# Minibinder design against an ABC transporter substrate-binding protein

Target, ABC transporter substrate-binding protein (possibly one domain of it): MLKKLGLVTVSAGLLLAACSQDAEQPAEDAQTEEVVDEAATDETAADETTKDAATDDAQADADSDIGDFHFVVASHSTPMTDITELALEQLPAPADGELLQVSDNIQYNDAVFNDEAFASFAQHEPFMQGYNEKNDADLVMAQPIYNAIVGFYAPEYNSIDDIEDGASVVVPGDPFNMSRALEILAAQELITLAEVEGNLYSTEDVEENPHNFEFVEMEVSNTAQGYLDGHDLVFSYPTFIAQLADLHTDDALFLEDDAEAKYAQGLVMRKENLDTPEGKALIEAFTSDAVAEFIDENLVKSGHATRAF

Starting binder, 65 residues: GYSEVQIEYLFALDEFMMMFPKLLEMRKHPEDFSEEEQEEIREAFEEADEAYEEAYEEIMEERNQ

The two are predicted to dock like this:
């Protein structure tokens, strides 16, 4: 309780205290305003044009492989729910679909597994694999859509060439984000990792460490505090480094460079649906120009994500 | 495969990661949200934060065994 209050609740406390009756949040001039304005403009135009054209051509029966198929796509929160609704409007007439908005982060997989939904857009591949293992399911990542850009930040270094022996390196303590951080360091050729049976690297799997890095473990939502504490290299998500240290992904020393990384949020469906005409049409809708533009204007410009298609 | 503790951590972290930006947007531009919406976001974030804290403690205990 007290540690949570000091760690996340202090961050949340700062946010909560500032949001009361004050209409302004001037210390946080980050990505929010620009995203909202551009999203509304693009969504409105794309929706009206696509929907009207699709409806008018419904009776054309113009070689639509899927006819009037009705998709149900599960999701649970913005921006994925907004992206889902926009994608469904890109379906070729007379096909259409609806968002099944669920209240928790498991129900969307249950809906897909039990054939109550055709697909979901709510998760990355490791999350999906956890569900598959627990439920003996065979869900597949049909299409990555966007990825939060994680990376390393350095208060005193301006390039990788500046890194000195014995540098302190803040990584997350949990197995998933620790592994992700170590894989980024290995991709930059700053360390090597031993071959591991299983899926997750720990600091004990560092084989070559030519800079003699001293790893410092912190909770993933608070690793950005390591930047303020003066550690040499600090892993962070964009949201946390922006909130805690007022930095943007452009300020990173280096970023995760695999935009198709296994941590991208993506369209998930049952394996049997992947190579069907319906499955292909849904993937095409989710990778449409309208969806790409929405992601670029609302997530990419803010430095929150990269587009994964 | 993943342990049950690892799976619960993934679920809790995912919920936290989704609610945090929503909280930040609401605090930066509270005029864009009704009082009911603001309370709903605060409550959802507090629940996600509490579940995440518990899941983090459990996964760190499992790792340290």
């Amino acid at each position: 309780m007290l540690k949570k209050l000091g760690l996340v609740t202090v961050s949340a406390g700062l946010l909560l205290a500032a949001c009361s009756q004050d209409a302004e949040q001037p210390a946080e001039d980050a990505q929010t305003e620009e995203v909202v304005d551009e999203a509304a403009t693009d969504e409105t135009a794309a929706d009206e044009t696509t929907k009207d054209a699709a409806t008018d051509d419904a009776q054309a029966d113009a070689d639509s492989d899927i006819g009037d198929f009705h998709f149900v796509v599960a999701s649970h929160s913005t921006p994925m729910t907004d992206i889902t609704e926009l994608a469904l409007e890109q379906l070729p007439a007379p096909a259409d679909g609806e968002l099944l908005q669920v209240s928790d982060n498991i129900q969307y997989n249950d809906a897909v597994f039990n054939d109550e939904a055709f697909a979901s857009f709510a998760q990355h591949e490791p999350f999906m694999q956890g569900y598959n293992e627990k439920n003996d399911a065979d869900l597949v990542m049909a299409q990555p859509i966007y990825n939060a850009i994680v990376g390393f930040y350095a208060p005193e270094y301006n390039s990788i060439d500046d890194i000195e022996d014995g540098a302190s390196v803040v990584v997350p303590g949990d197995p998933f984000n620790m592994s992700r951080a170590l894989e980024i360091l290995a991709a930059q050729e700053l360390i090597t990792l031993a071959e591991v049976e299983g899926n997750l690297y720990s600091t004990e799997d560092v084989e070559e460490n030519p800079h003699n890095f001293e790893f410092v473990e912190m909770e993933v939502s608070n690793t950005a505090q390591g930047y303020l504490d003066g550690h040499d290299l600090v892993f962070s998500y964009p949201t946390f480094i922006a909130q805690l240290a007022d930095l943007h992904t452009d300020d990173a020393l280096f970023l995760e460079d695999d935009a198709e990384a296994k941590y991208a949020q993506g369209l998930v469906m049952r394996k049997e649906n992947l190579d069907t005409p319906e499955g292909k049409a849904l993937i095409e809708a989710f990778t449409s120009d309208a969806v790409a533009e929405f992601i670029d204007e609302n997530l990419v410009k803010s430095g929150h994500a990269t587009r994964a298609f | 495969g993943y342990s049950e503790v690892q799976i619960e951590y993934l679920f809790a972290l995912d919920e936290f990661m989704m609610m945090f930006p929503k909280l930040l947007e609401m605090r930066k531009h509270p005029e864009d949200f009704s009082e009911e919406e603001q309370e709903e976001i605060r409550e959802a974030f507090e629940e996600a934060d509490e579940a995440y804290e518990e899941a983090y403690e459990e996964i760190m205990e499992e790792r340290n065994q």

All structures and binding effects below are computed from models; none has been tested in the lab.

## 1. Gln6, Ile7 and Leu10

The first trial makes three mutations on the binder's first helix: Gln6 to Asp, Ile7 to Leu and Leu10 to Phe. In the template, Gln6 and Leu10 both rest on the target's Phe176, while Ile7 sits against Gly130 and Lys134.

Variant Gln6 to Asp, Ile7 to Leu, Leu10 to Phe: predicted affinity is much decreased relative to the template, which stays as it was. The model finds no reliable placement for this binder. Asp6 would set a negative charge against an aromatic ring, a plausible cost, but the three mutations cannot be separated.

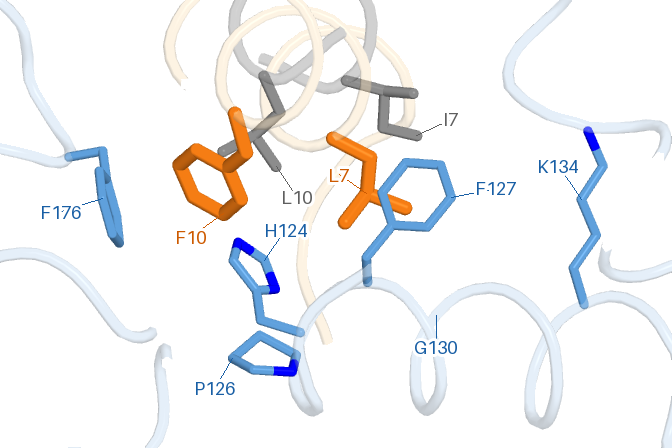
Close-up of Leu10 to Phe and Ile7 to Leu, with the old side chains in gray, the new ones in orange and target residues including Phe127, Lys134 and Phe176 in blue. Here and below, any dashes link polar atoms that lie close in one sampled model; a bond that most other predictions lack is treated as absent in the text.

## 2. Leu10, Met17, Phe20 and Leu23

Four mutations fall on the first helix: Leu10 to Val, Met17 to Ser, Phe20 to Leu and Leu23 to Arg. Leu10 lies on the target's Phe176, Met17 on Tyr237 and Phe240, and Phe20 on Leu15, Thr239 and Phe240. Leu23 has no lasting contact.

The variant carrying all four is predicted to be a far weaker binder than the template, which is kept. No trustworthy pose emerges. Ser17 is small and polar where Met17 offered greasy bulk to two aromatic residues, which may be part of the loss.

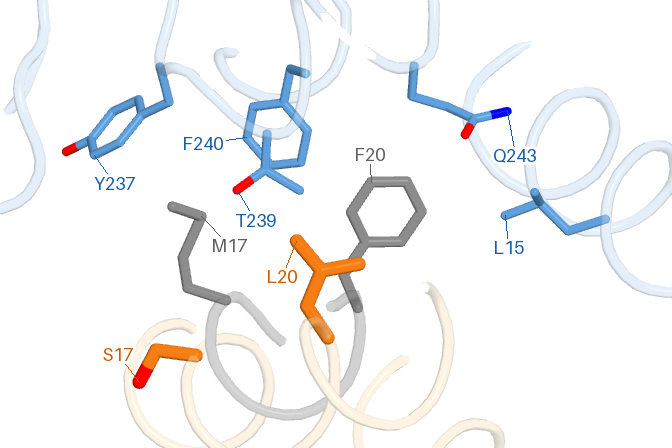
Close-up of Phe20 to Leu and Met17 to Ser, the variant laid onto the earlier design's pose, with target residues including Tyr237, Thr239 and Phe240.

## 3. Leu10, Glu25, Arg27 and Arg63

Here Leu10 becomes Gln, Glu25 becomes Ala and Arg27 becomes Phe on the first helix, and Arg63 becomes Tyr on the second. Leu10 again covers the target's Phe176. Arg63 forms a salt bridge with Glu217 and its side chain hydrogen-bonds to the backbone of Gly173. Glu25 touches nothing steadily, and Arg27 only grazes Ala17.

Under Leu10 to Gln, Glu25 to Ala, Arg27 to Phe and Arg63 to Tyr, predicted affinity for the target goes down sharply, so the template is unchanged. The binder's position can't be modelled with confidence. Tyr63 has no positive charge to pair with Glu217, one likely cost among several possible ones.

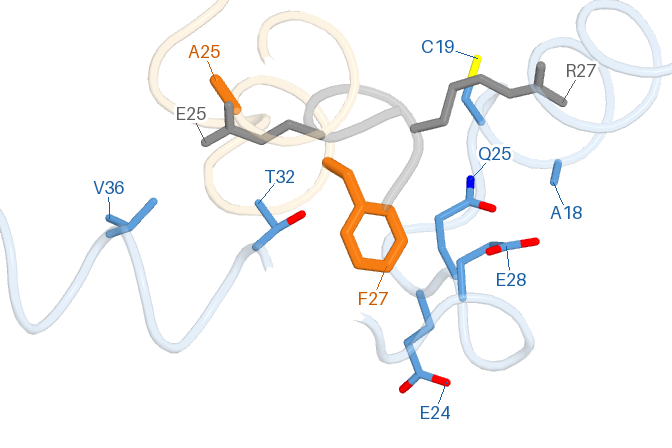
Close-up of Arg27 to Phe and Glu25 to Ala, the variant laid onto the earlier design's pose, with target residues including Ala18, Glu24 and Glu28.

## 4. Tyr2, Leu23, Glu25 and Tyr52

The mutations are Tyr2 to Trp in the N-terminal loop, Leu23 to Val and Glu25 to Thr on the first helix, and Tyr52 to Asp on the second. Tyr2 packs against the target's Pro126 and Phe176, and its backbone hydrogen-bonds to Glu133. Tyr52 both contacts and hydrogen-bonds to Glu219. Leu23 and Glu25 make no steady contact.

Logged Tyr2 to Trp, Leu23 to Val, Glu25 to Thr, Tyr52 to Asp. Predicted affinity for the target: much worsened; the template holds. The modelled placement is unreliable. Asp52 would bring a negative charge close to the negative Glu219, and repulsion there is a reasonable suspect.

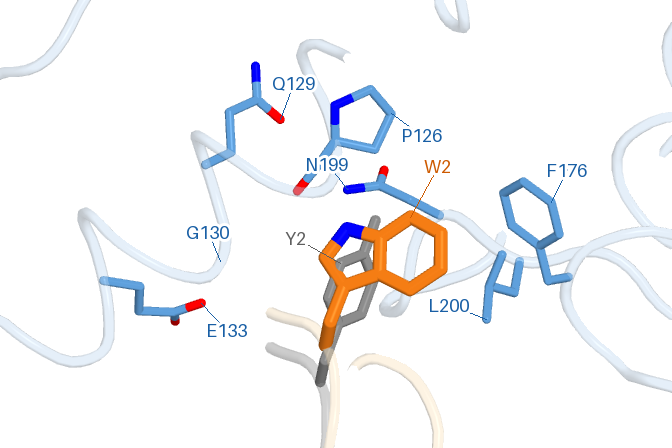
Close-up of Tyr2 to Trp, with target residues including Pro126, Glu133 and Phe176.

## 5. Glu15

A single mutation, Glu15 to Gly, sits midway along the first helix. Glu15 does no more than brush the target's Asn105.

Variant Glu15 to Gly: predicted affinity is increased relative to the template, and Gly15 is carried forward. Gly15 still only brushes Asn105. The pose shifts, and Leu10 now reaches Pro126 as well as Phe176. These contacts do not fully explain the gain.

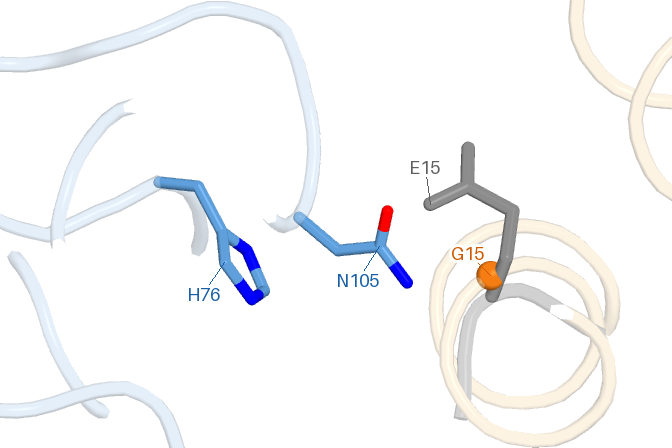
Close-up of Glu15 to Gly, with the target's His76 and Asn105.

## 6. Asp14, Phe20 and Tyr52

On the first helix, Asp14 becomes Gly and Phe20 becomes Arg; on the second, Tyr52 becomes Phe. Asp14 hydrogen-bonds to the target's Asn105 and packs on Phe127. Phe20 lies against Thr239 and Phe240, and Tyr52 contacts and hydrogen-bonds to Glu219.

This triple variant is predicted to be a weaker binder than the template, which remains in place. Arg20 still covers Phe240 and gains a hydrogen bond to Gln243, while Phe52 keeps its packing on Glu219. Gly14 has no side chain to replace Asp14's hydrogen bond, which may be where the cost lies. The pose also shifts, and Ile59 loses Phe176.

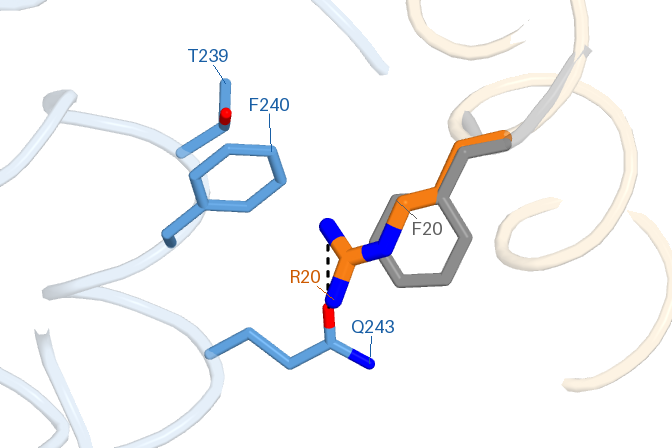
Close-up of Phe20 to Arg, the old binder laid onto the new pose, with the target's Thr239, Phe240 and Gln243.

## 7. Ile7, Leu10, Lys28 and Tyr52

Ile7 to Phe, Leu10 to Ala and Lys28 to Ala are on the first helix, and Tyr52 to Leu is on the second. Ile7 contacts the target's Gly130 and Lys134, Leu10 contacts Pro126 and Phe176, and Tyr52 contacts and hydrogen-bonds to Glu219. Lys28 has no lasting partner.

Under these four mutations, predicted affinity for the target goes down by a large margin; nothing is carried forward. The model gives no dependable pose. Ala10 is probably too small to cover Pro126 and Phe176 as leucine does, though the other changes may matter too.

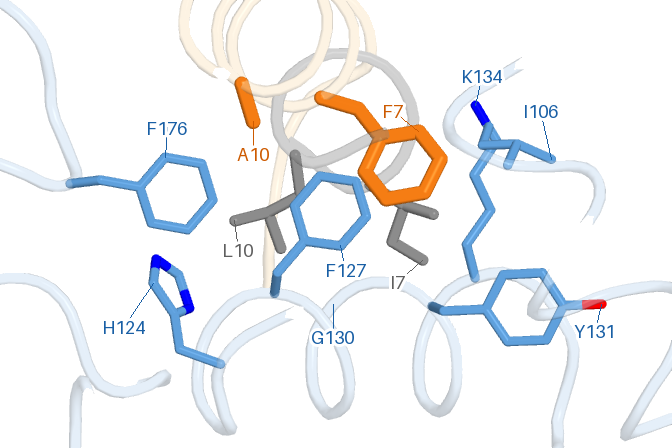
Close-up of Ile7 to Phe and Leu10 to Ala, with target residues including Phe127, Lys134 and Phe176.

## 8. Glu8, Leu24, Glu47 and Ala51

The first helix takes Glu8 to Leu and Leu24 to Phe; the second takes Glu47 to Asp and Ala51 to Leu. Glu8 forms a salt bridge with the target's Lys134, and Leu24 packs on Gln243. Glu47 and Ala51 make no steady contact.

Logged Glu8 to Leu, Leu24 to Phe, Glu47 to Asp, Ala51 to Leu. Predicted affinity for the target: much worsened, with the template retained. Again the binder cannot be placed confidently. Leu8 is uncharged and cannot pair with Lys134, which may contribute, but the blame can't be assigned.

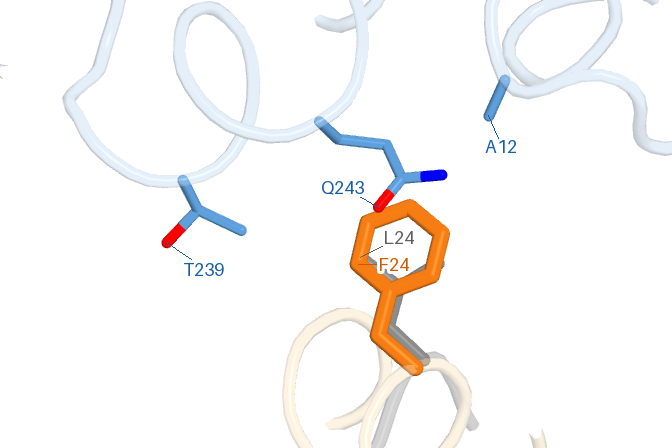
Close-up of Leu24 to Phe, the variant laid onto the earlier design's pose, with the target's Ala12, Thr239 and Gln243.

## 9. Phe16, Arg27 and Glu50

Phe16 to Gln and Arg27 to Met are on the first helix, and Glu50 to Asp is on the second. Phe16 packs on the target's Ser221 and Phe240; the other two have no steady contact.

Variant Phe16 to Gln, Arg27 to Met, Glu50 to Asp: predicted affinity is much decreased relative to the template, which stands. In the shifted pose, Gln16 contacts Leu7 instead, and Met27 picks up Leu14, Leu15 and Ala18. Asp14 loses its hydrogen bond to Asn105, and Ile59 loses Phe176. Giving up the aromatic ring at position 16 probably hurts, and Met27's new contacts don't make up for the losses.

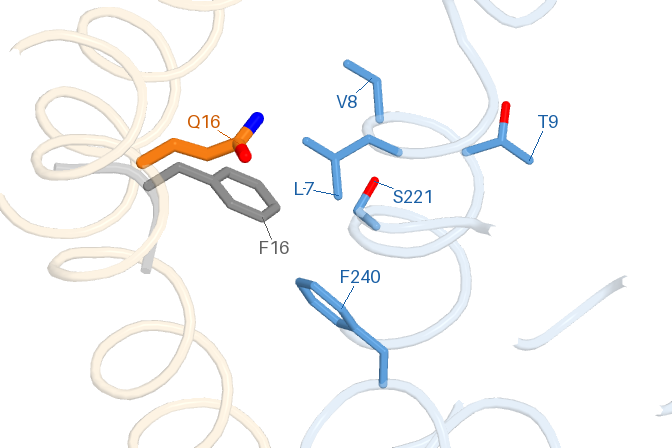
Close-up of Phe16 to Gln, with target residues including Leu7, Ser221 and Phe240.

## 10. Asp32

The only mutation is Asp32 to Lys, in the loop between the helices, where Asp32 has no steady contact with the target.

The Asp32 to Lys variant is predicted to be about the same as the template in binding, and the template is kept. Lys32 touches nothing steadily either, although the pose shifts. Reversing a charge probably matters little this far from the target.

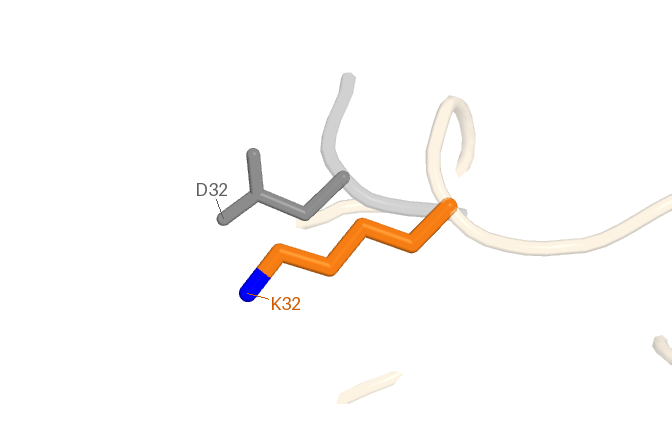
Close-up of Asp32 to Lys, with no target residue close enough to be drawn.

## 11. Gln6, Arg27 and Ile59

Gln6 to Asp returns, now with Arg27 to Leu on the first helix and Ile59 to Leu on the second. Gln6 packs on the target's Phe176, Ile59 on Pro175 and Phe176, and Arg27 on nothing lasting.

Under Gln6 to Asp, Arg27 to Leu and Ile59 to Leu, predicted affinity for the target goes down heavily, and the template is unchanged. No pose can be trusted. A charge at position 6 beside Phe176 is again a plausible cost, but not an isolated one.

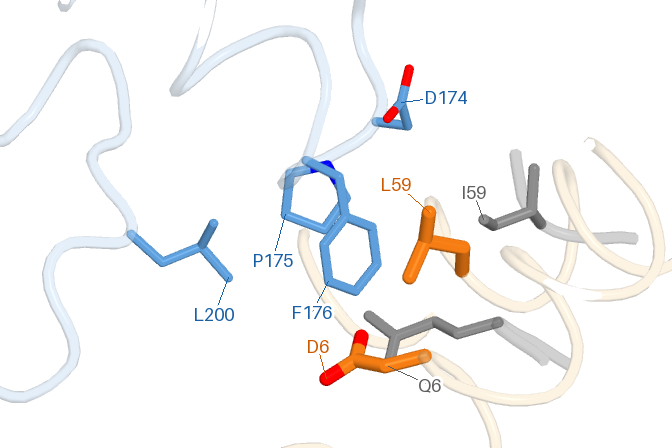
Close-up of Ile59 to Leu and Gln6 to Asp, with target residues including Pro175 and Phe176.

## 12. Met17

Met17 to Arg stands alone, on the first helix. Met17 packs on the target's Tyr237 and Phe240.

Logged Met17 to Arg. Predicted affinity for the target: much worsened, so Met17 stays. Arg17 still contacts both aromatic residues, but the pose shifts: Tyr2 loses its backbone hydrogen bond to Glu133, and Ile7 trades Gly130 and Lys134 for Phe127. A charged side chain probably suits this greasy spot less well than methionine.

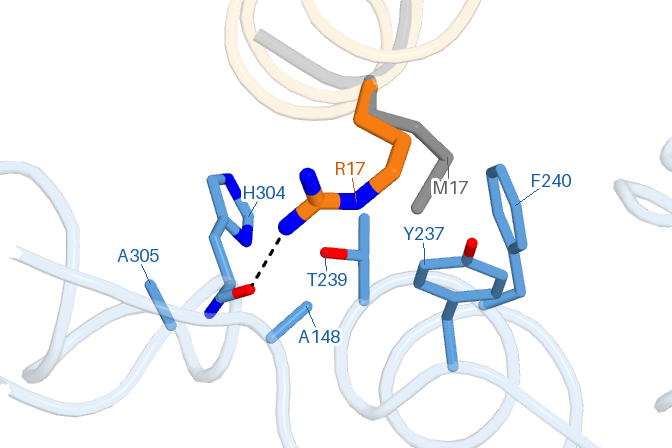
Close-up of Met17 to Arg, the old binder laid onto the new pose, with target residues including Tyr237 and Phe240.

## 13. Leu10

Leu10 to Tyr is also tested alone. Leu10 lies on the target's Pro126 and Phe176.

Variant Leu10 to Tyr: predicted affinity is much decreased relative to the template, and Leu10 is kept. The model reaches no confident placement. Tyrosine is larger and more polar than leucine, so it probably fits poorly here.

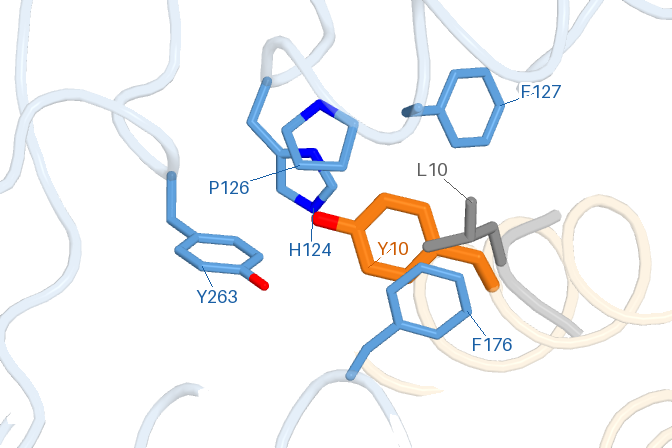
Close-up of Leu10 to Tyr, the variant laid onto the earlier design's pose, with target residues including Pro126, Phe127 and Phe176.

## 14. Leu13, Phe20, Arg27 and Tyr52

Leu13 to Phe, Phe20 to Arg and Arg27 to Gln are on the first helix, with Tyr52 to Phe on the second. Leu13 barely meets the target's Asn177 and Val220. Phe20 packs on Thr239 and Phe240, Tyr52 contacts and hydrogen-bonds to Glu219, and Arg27 has no steady contact.

The variant with these four mutations is predicted to be a stronger binder than the template, and all four are carried forward. Phe13 packs on Val220 and Tyr237. Arg20 hydrogen-bonds to Thr239 and Gln243 while still covering Phe240, and Phe52 adds Val220 to Glu219. The larger aromatic side chain at 13 likely helps, but the credit is shared.

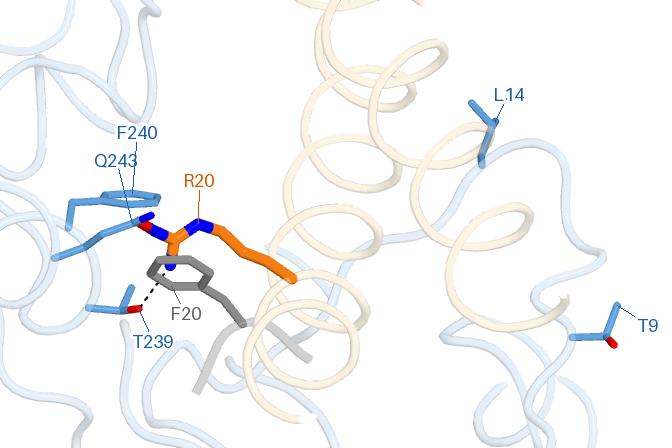
Close-up of Phe20 to Arg, with target residues including Thr239, Phe240 and Gln243.

## 15. Ile7, Phe16, Arg20 and Leu24

All four mutations are on the first helix: Ile7 to Asp, Phe16 to Leu, Arg20 to Trp and Leu24 to Thr. Ile7 contacts the target's Gly130 and Lys134, Phe16 contacts Ser221 and Phe240, and Arg20 packs on Phe240 and hydrogen-bonds to Thr239 and Gln243. Leu24 just grazes Gln243.

Under this set, predicted affinity for the target goes down steeply; the template remains. The binder has no reliable modelled position. Leu16 lacks the aromatic ring that Phe16 sets against Phe240, a possible part of the loss.

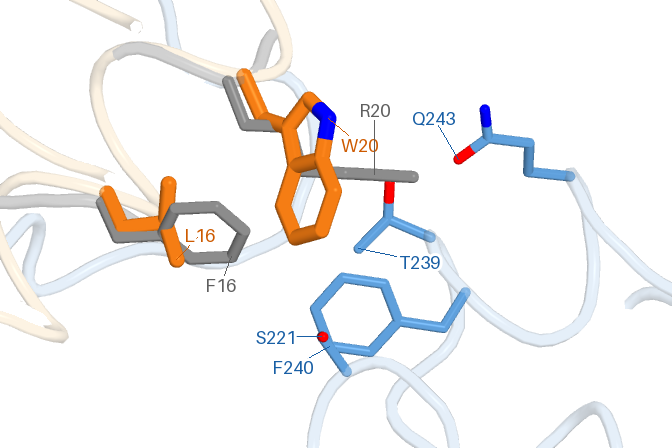
Close-up of Arg20 to Trp and Phe16 to Leu, the variant laid onto the earlier design's pose, with the target's Ser221, Thr239, Phe240 and Gln243.

## 16. Met19, Pro21 and Ala51

Met19 to Tyr and Pro21 to Gly are on the first helix, and Ala51 to Trp is on the second. None of the three original residues has a steady contact with the target.

Logged Met19 to Tyr, Pro21 to Gly, Ala51 to Trp. Predicted affinity for the target: improved, and all three are carried forward. Tyr19 packs on Ala18, and its side chain hydrogen-bonds to the backbone of Ser103. Gly21 and Trp51 still touch nothing steadily. Arg20 gains a hydrogen bond to the backbone of Thr239, while Glu8 loses its salt bridge with Lys134. Tyr19's new contacts are a likely source of the gain, though not a proven one.

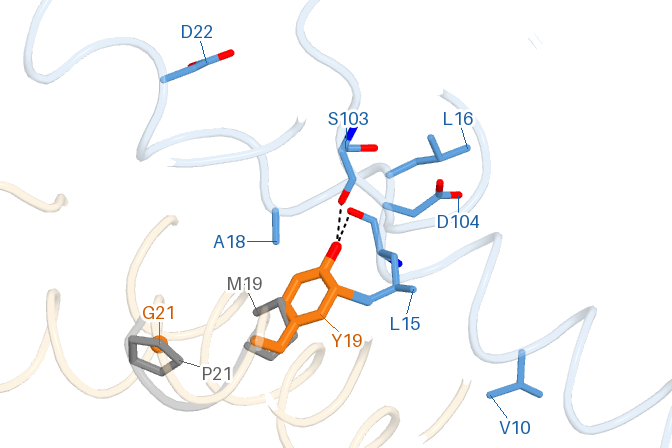
Close-up of Met19 to Tyr and Pro21 to Gly, with target residues including Ala18, Ser103 and Asp104.

## 17. Phe16, Glu25, Glu37 and Glu40

Phe16 to Asp and Glu25 to Met are on the first helix; Glu37 to Phe and Glu40 to Lys are on the second. Phe16 packs on the target's Ser221 and Phe240, and the three glutamates have no steady contact.

Variant Phe16 to Asp, Glu25 to Met, Glu37 to Phe, Glu40 to Lys: predicted affinity is much decreased relative to the template, which is kept. The modelled pose is not dependable. Asp16 replaces an aromatic ring with a charge beside Phe240, which probably costs binding.

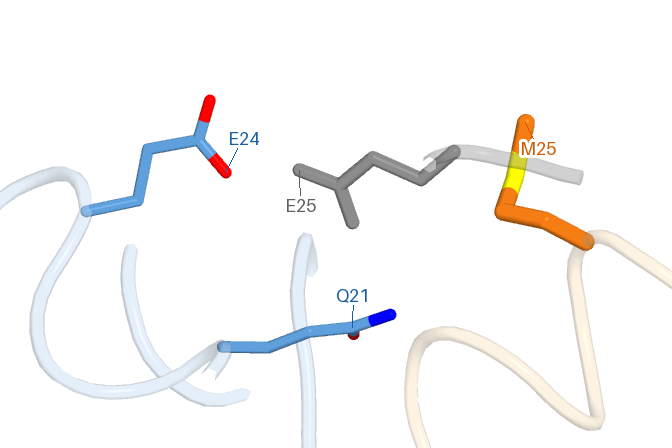
Close-up of Glu25 to Met, the variant laid onto the earlier design's pose, with the target's Gln21 and Glu24.

## Final design

The best design is the one from trial 16. It is predicted to bind far more strongly than the starting binder, and its modelled interface is confident. It carries Phe13, Gly15, Tyr19, Arg20, Gly21, Gln27, Trp51 and Phe52.

Final binder: GYSEVQIEYLFAFDGFMMYRGKLLEMQKHPEDFSEEEQEEIREAFEEADEWFEEAYEEIMEERNQ

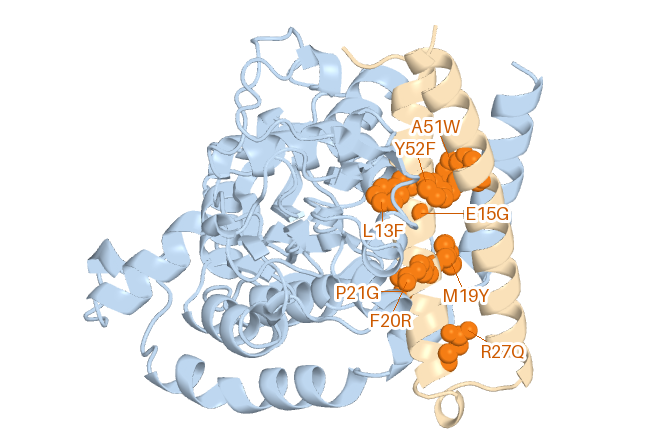
The whole final complex, with the target in pale blue, the binder in pale orange and the side chains that differ from the start as orange spheres.

## What this target wants from a binder

The predictions favor a greasy, partly aromatic first helix. Leu10, against the target's Pro126 and Phe176, is the clearest case: five replacements, smaller, larger or polar, all fall far behind, and tyrosine does so alone. Met17, facing Tyr237 and Phe240, also looks worth keeping, since arginine alone is costly there. Ile7 and Phe16 lose in every group that changes them, which favors isoleucine and an aromatic ring respectively, but with less certainty.

Around this core, the predictions favor Phe13 against Val220 and Tyr237, Tyr19 near Ala18 and Ser103, and Arg20, which covers Phe240 and hydrogen-bonds to Thr239 and Gln243. Each arrived in a group, so its own share is unknown. Asp14, which hydrogen-bonds to Asn105, is probably best left alone.

On the second helix, Phe52 is accepted beside Glu219, whereas aspartate and leucine appear only in losing groups. Ile59 covers Pro175 and Phe176, and Arg63 pairs with Glu217; both seem sensible to keep. Glu8's salt bridge looks dispensable, since the final design lacks it.

What to avoid, on these predictions, is charge at positions 6, 7, 16 and 17, though only the case at 17 is isolated. Away from the contacts, Asp32 tolerates a reversed charge. Glycine at 15 helps on its own, for reasons the contacts leave open.